Swapping residues in an antibody against a YbgA family protein

The target was a YbgA family protein from Clostridium thailandense, possibly one domain of it. The site was mostly helical, with a short loop, and combined aromatic and aliphatic side chains with several lysines.

Target sequence: MIDKAERKRIEEEWAKYKYCIMERSYKFYKEISKSLSHSNISYEQFIGQINQFMSIKTDKSQILNTIYHVWGYFKKIASEEEKKQVLILINKYKNNQCSEREIKTLLYQYALKYNVTYLINSYYFNK

Starting antibody Fv: VH: QVQLVQSGAELKKPGASVKLSCKASGYIFTDYDISWVKQATGQGLEWIGEIDPENGEAYYNEKFKGRATLTADKSTSTAYMELRSLRSEDSAVYFCARETADDEFDIWGTGTTVTVSS VL: DIQMTQSPSSLSASVGDRVTITCKASDHIGPKLAWYQQKPGQAPRLLISGVSSLQTGVPSRFSGSGTGKDYTLTISSLQPEDFATYYCQQLFMSPLTFGGGTKVEIK

In silico complex, binder last:
């Protein structure tokens, strides 16, 4: 059992890591999410899980899955030109014609433009 | 029991307006967006738009922008769609649907038939 | 707009048959695909979310898959209660477009 302050600390830190974990493994993202909603893991247990899963290398399919989920923050508010731009980069990425960094740069620019604080504060955009 | 109950059938003339209602019960109304979907007789489904009942923001399919207006009343847990300048091709069943966090439509209203005839 | 081309538009099959319905997206939508069932005179019902996740209460004979821009709904052993029209929907880009529907009739 953990107190409310420890729970809040875990939830705030999870919000920052969740897309980092998702692009490494959607399965592990789901496992951590379930762990947090169904049990009272300690901050030590939580960080231990994060450190374990952050050591896993990303791959193309997991990176793409995560891009599709992050785009969800913009799909209702993006302009037609912005929708076209993200589709162009996704197509290029699938064809090895651009990097994940290029797509993340675009998504971060949208997060700033639309003031999506959740994404601005995410470790997903860190190097 | 989670449900969306829609208003009754409407018969309208071309050029008129119609305002359809969708009353939610069994869940916290402001926790989920509400989408509206058109189905002409014997035809497929067409997304009209959605509304966030918490803040009143609406997003539209460009095909309906300028003619459709989506609103929500928190105090009665009711979403509304107004469709203006009705044409015969607006004759359809109109559904409301609740969106999950992933925007899937997990609960649908009963549908309202709108008939536009000259 | 992303178009969803659904095929076939209709089919007839016997109880016990394996039925396959496909949707092709005009551009990449990744995991953002749902399947709905609609019986005559009723509202649609969500069957599958996220390409392959069955909703609570949906029989295990229903399954979904996808590769590239092609998505498939499969009914492994058709039952009389499966007479309905099936729709796919993409949830990646607004407007949230549906496939044209597939009417499944039981012989």

Numbering runs sequentially along each chain. All structures and effects described here came from computational prediction, and none was measured.

In the starting model, light-chain Phe92 and Met93 lay against target Trp71 and its neighbors, while acidic heavy-chain residues paired with target Lys75 and Lys76. Each variant was built from the best design so far, the incumbent, and compared with it.

The first variant combined light-chain G30I and S94E. Gly30, in CDR-L1, had grazed target Tyr68, and Ser94, in CDR-L3, had made a backbone hydrogen bond to target Lys83. The modelled interface deteriorated sharply, leaving no reliable binding pose. Larger side chains may have crowded either loop, though the two effects could not be separated.

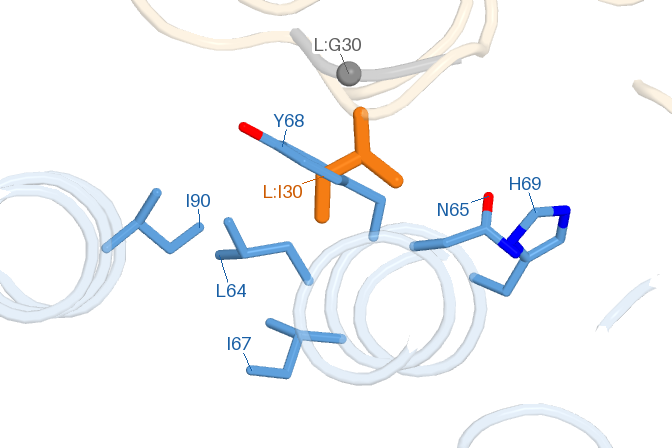
Light-chain G30I overlaid on the earlier pose near target Asn65 and Tyr68, with the old side chain gray, the new one orange and target residues blue. Here and below, any dashes link polar atoms that lie close in one sampled model; the text goes by what most predictions agree on, which may be fewer bonds.

Next came light-chain M93E and P95Q. Met93 had nestled against target Trp71, Lys83 and Leu87, while Pro95 had just reached Lys83. This pair was expected to reduce affinity greatly, and the antibody could not be placed with confidence. A charge probably suited that greasy surface poorly, and losing proline may also have loosened the loop.

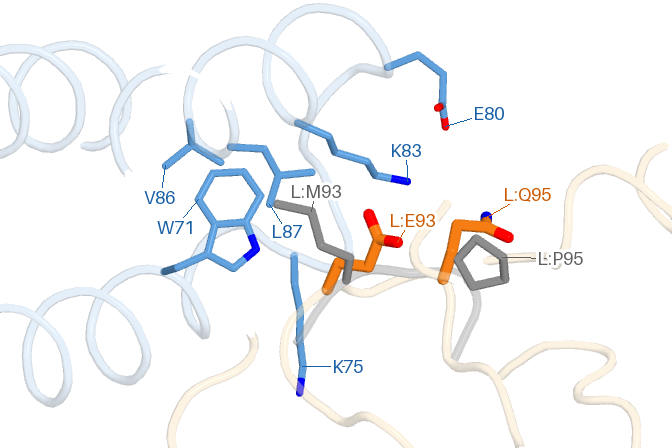
Light-chain M93E and P95Q overlaid on the earlier pose near target Trp71, Lys83 and Leu87.

Light-chain D27R and S94Q changed an aspartate resting on target Leu87 and the serine bonded to target Lys83. The variant underperformed badly in silico and had no dependable pose. Arginine may have been unwelcome near the target's lysines, or glutamine too large for the serine's place.

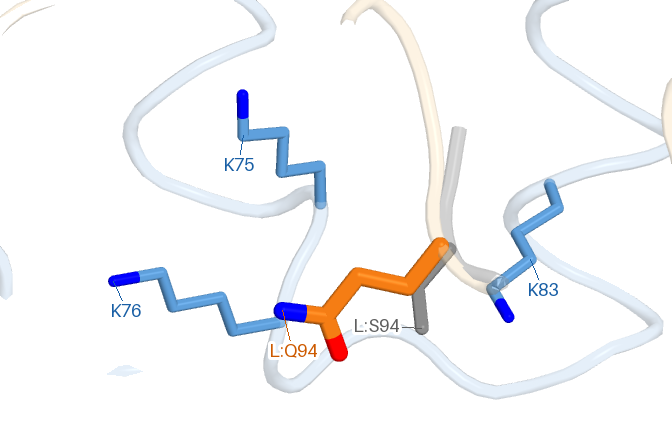
Light-chain S94Q overlaid on the earlier pose near target Lys75, Lys76 and Lys83.

Heavy-chain Y32N and light-chain S53D altered residues in CDR-H1 and CDR-L2 that had no consistent contact with the target. The modelled interface improved, and both swaps entered the incumbent. Neither new residue made a steady contact, so contacts did not explain the gain. Extra negative charge near target Lys30 was one possible contributor.

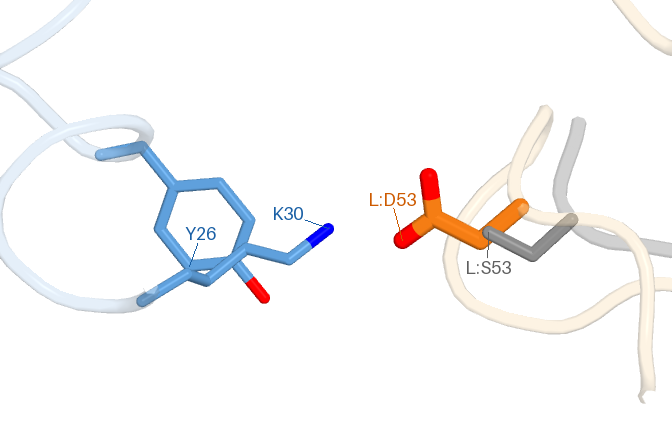
Light-chain S53D with target Tyr26 and Lys30.

Heavy-chain D103G was paired with light-chain I29A. Asp103, in CDR-H3, had leaned on target Lys75 and formed a salt bridge with it, while Ile29 had skimmed target Tyr68. The variant underperformed in silico. Ala29 kept that faint touch, but Gly103 hardly reached Lys75, and light-chain Asp1 sat near the similarly charged target Glu80. The lost salt bridge was a plausible cause, though not an isolated one.

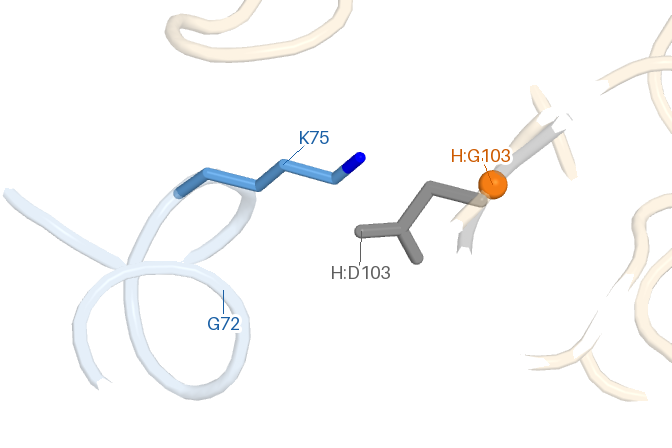
Heavy-chain D103G with target Gly72 and Lys75.

Light-chain M93V, on its own, replaced the methionine lying across target Trp71, Lys83 and Leu87. The modelled interface deteriorated severely, and no trustworthy pose emerged. Valine is hydrophobic but short and branched, so the position seemed to need reach or flexibility as well.

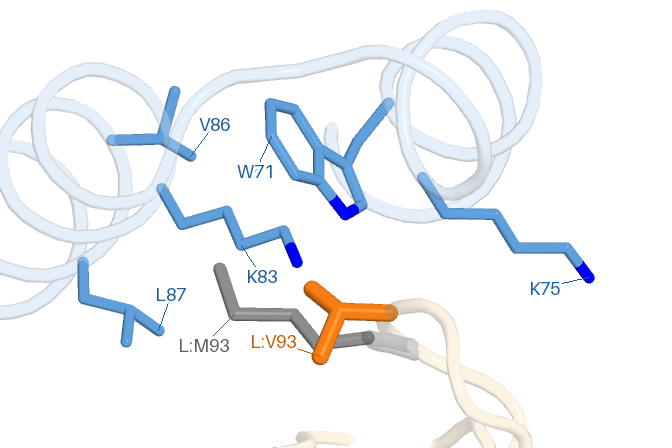
Light-chain M93V with target Trp71, Lys83 and Leu87.

Light-chain M93Q put glutamine in place of the same methionine beside target Trp71. This swap was expected to reduce affinity substantially, and the antibody's placement became uncertain. Glutamine has about the same length but a polar tip. Together with valine and glutamate, it suggested that length and nonpolar character both mattered here.

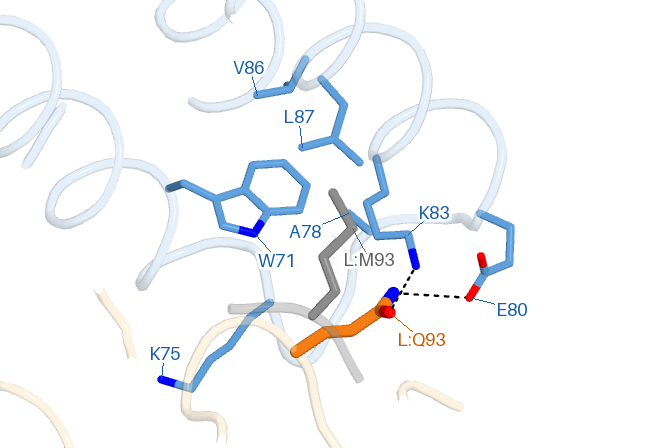
Light-chain M93Q with target Trp71, Val86 and Leu87.

Heavy-chain D103T and light-chain S94R changed the salt-bridge partner of target Lys75 and the hydrogen-bond partner of target Lys83. The variant underperformed by a wide margin in silico, without a convincing pose. Removing an acid and adding a bulky base probably both worked against a lysine-rich surface.

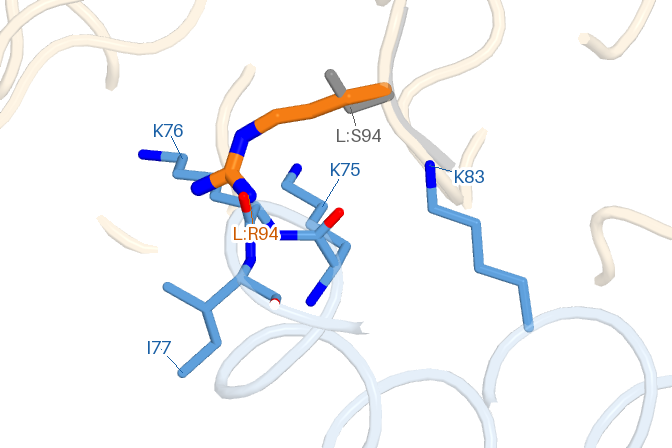
Light-chain S94R overlaid on the earlier pose near target Lys75, Lys76 and Lys83.

Light-chain G30Y was a single swap of the glycine that had brushed target Tyr68. The modelled interface deteriorated drastically, and the pose could no longer be trusted. As with the earlier isoleucine, there may have been too little room, or the loop may have needed glycine's backbone freedom.

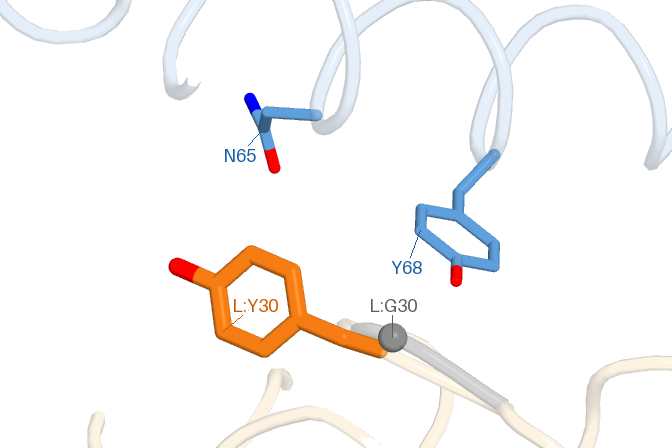
Light-chain G30Y overlaid on the earlier pose near target Asn65 and Tyr68.

Light-chain K32Q came with light-chain D53S, which restored the original serine. Lys32 had rested against target His69, while Asp53 had no lasting contact. The pair was expected to reduce affinity sharply and gave no reliable pose. Because the starting design had docked with Ser53, suspicion fell on glutamine, perhaps too polar to pack there, although the reversal could have contributed.

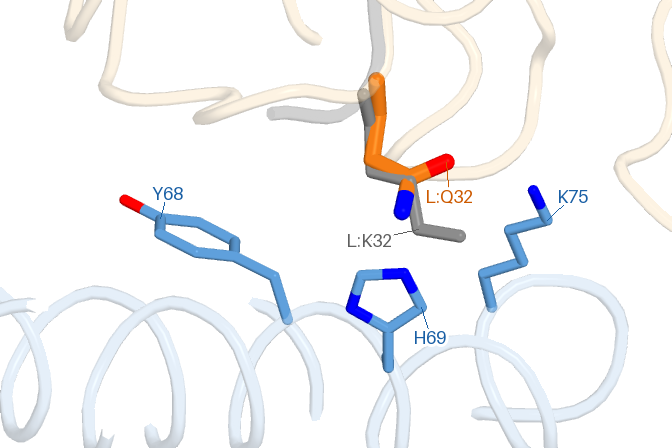
Light-chain K32Q with target Tyr68, His69 and Lys75.

Heavy-chain E99N and light-chain K32M replaced a glutamate that had formed a salt bridge with target Lys76 and the lysine beside target His69. The variant strongly outperformed the incumbent in silico and took its place. Met32 lay against both Tyr68 and His69 of the target, while Asn99 only grazed Lys76. Light-chain Pro31 gained contact with target Asn65, light-chain Ser94 met target Lys76, and light-chain Asp53 formed a salt bridge with target Lys30. Heavy-chain Asp33 lost its bridge to target Lys76.

Methionine offers a flexible chain like lysine's without the charge, which plausibly suited the aromatic rings better than either lysine or glutamine. Still, the swaps arrived together, so neither could take sole credit.

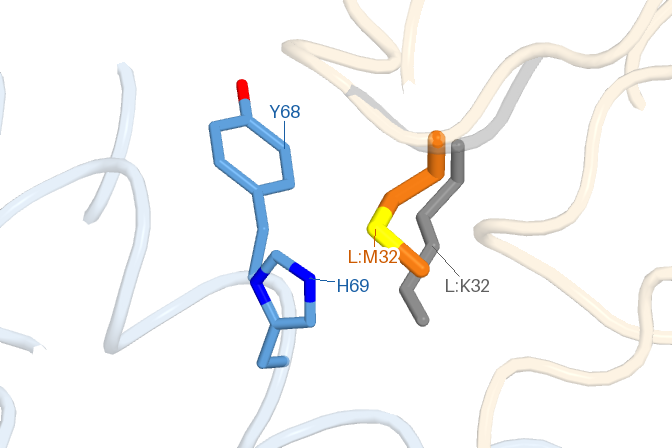
Light-chain K32M with target Tyr68 and His69.

Light-chain D27N exchanged the aspartate on target Leu87 for its neutral counterpart. The swap was expected to enhance affinity and was carried forward. Asn27 kept the same contact, so no new interaction accounted for the result. An uncharged amide may simply have been easier to hold beside leucine.

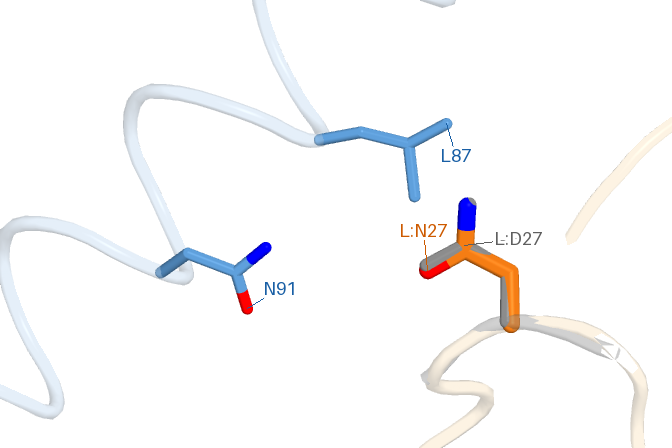
Light-chain D27N with target Leu87 and Asn91.

Light-chain P31F and S94E followed. Pro31 had fitted against target Asn65, Tyr68 and His69, while Ser94 had touched target Lys76 and bonded through its backbone to target Lys83. The modelled interface deteriorated greatly, with no credible pose. Phenylalanine may have disturbed a close fit, and glutamate may have been too long despite the favorable charges nearby.

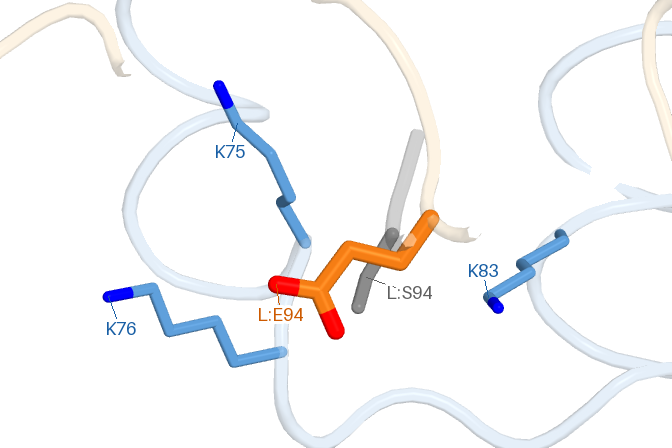
Light-chain S94E with target Lys75, Lys76 and Lys83.

Another variant joined light-chain P31F to light-chain F92V. Pro31 had the contacts just described, and Phe92 had spanned target Tyr68, Trp71, Leu87 and Ile90, with a backbone hydrogen bond to Trp71. The variant underperformed heavily in silico. Phe31 retained only Asn65, and Val92 kept the hydrogen bond but packed only against Tyr68. Thinner coverage of the helical surface by both loops was the likely reason.

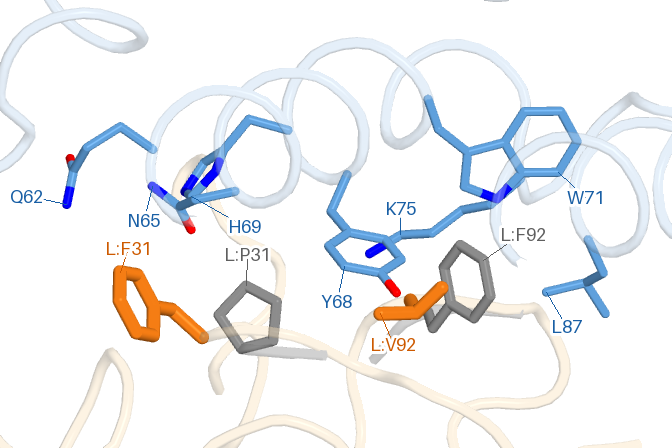
Light-chain F92V and P31F with target Asn65, Tyr68, Trp71 and Leu87.

Heavy-chain D102E and light-chain L96F enlarged two lightly engaged residues. Asp102 had brushed target His69 and Lys75, and Leu96 had just reached Lys75. The pair was expected to reduce affinity greatly. Glu102 now grazed target Tyr29, and Phe96 pressed against target Lys75 and Lys76. Light-chain Ser94 gained hydrogen bonds to the target's Lys75 backbone, and heavy-chain Asp33 regained its bridge to Lys76.

However, heavy-chain Asp103 lost its packing against target Lys75 and its bridge to target Lys76, and light-chain Pro31 left target Asn65. The added bulk seemed to shift the interface, creating new contacts at the expense of more useful ones.

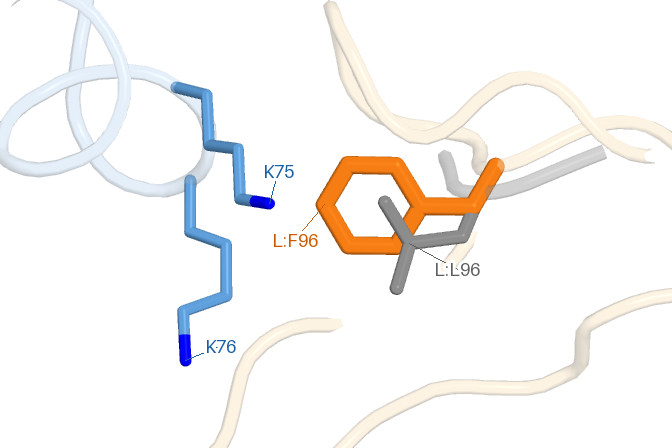
Light-chain L96F with target Lys75 and Lys76.

The best design overall carried heavy-chain Y32N and E99N with light-chain D27N, K32M and S53D. It far outperformed the starting antibody in silico, and its interface was predicted with confidence.

Final sequence: VH: QVQLVQSGAELKKPGASVKLSCKASGYIFTDNDISWVKQATGQGLEWIGEIDPENGEAYYNEKFKGRATLTADKSTSTAYMELRSLRSEDSAVYFCARNTADDEFDIWGTGTTVTVSS VL: DIQMTQSPSSLSASVGDRVTITCKASNHIGPMLAWYQQKPGQAPRLLISGVSDLQTGVPSRFSGSGTGKDYTLTISSLQPEDFATYYCQQLFMSPLTFGGGTKVEIK

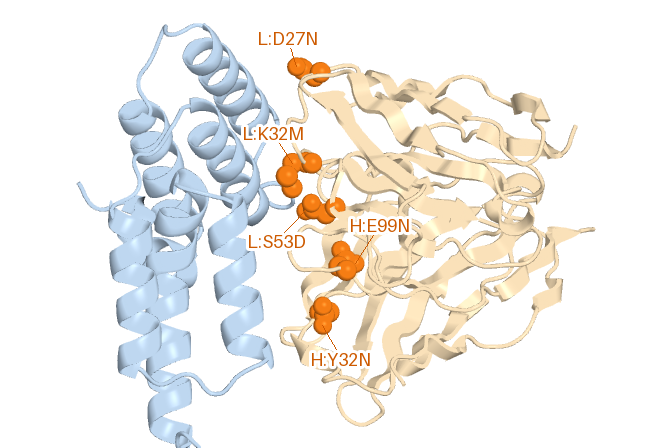
The final complex, with the target pale blue, the antibody pale orange and side chains that differ from the start as orange spheres.

Against this target, the predictions favored nonpolar packing on the helices and acidic partners for selected lysines. On the light chain, that meant an aromatic Phe92 and a long, nonpolar Met93 around target Trp71 and Leu87, with compact Gly30 and Pro31 and a flexible Met32 near target Tyr68 and His69. Neutral light-chain Asn27 was preferred to aspartate beside target Leu87, while light-chain Leu91, Phe92 and Ser94 supplied backbone hydrogen bonds.

The favored design paired heavy-chain Asp103 with target Lys75 and Lys76, heavy-chain Glu50 with target Lys76, and light-chain Asp53 with target Lys30. Heavy-chain Tyr59 covered target Lys76 and Ile77. Not every salt bridge was needed, since those from heavy-chain positions 33 and 99 were gone.

The predictions most clearly disfavored a short or polar residue at light-chain position 93 and bulk at light-chain position 30. Enlarging light-chain Pro31, Ser94 or Leu96, shrinking light-chain Phe92, and removing the charge of heavy-chain Asp103 also looked best avoided, although that evidence came only from paired swaps.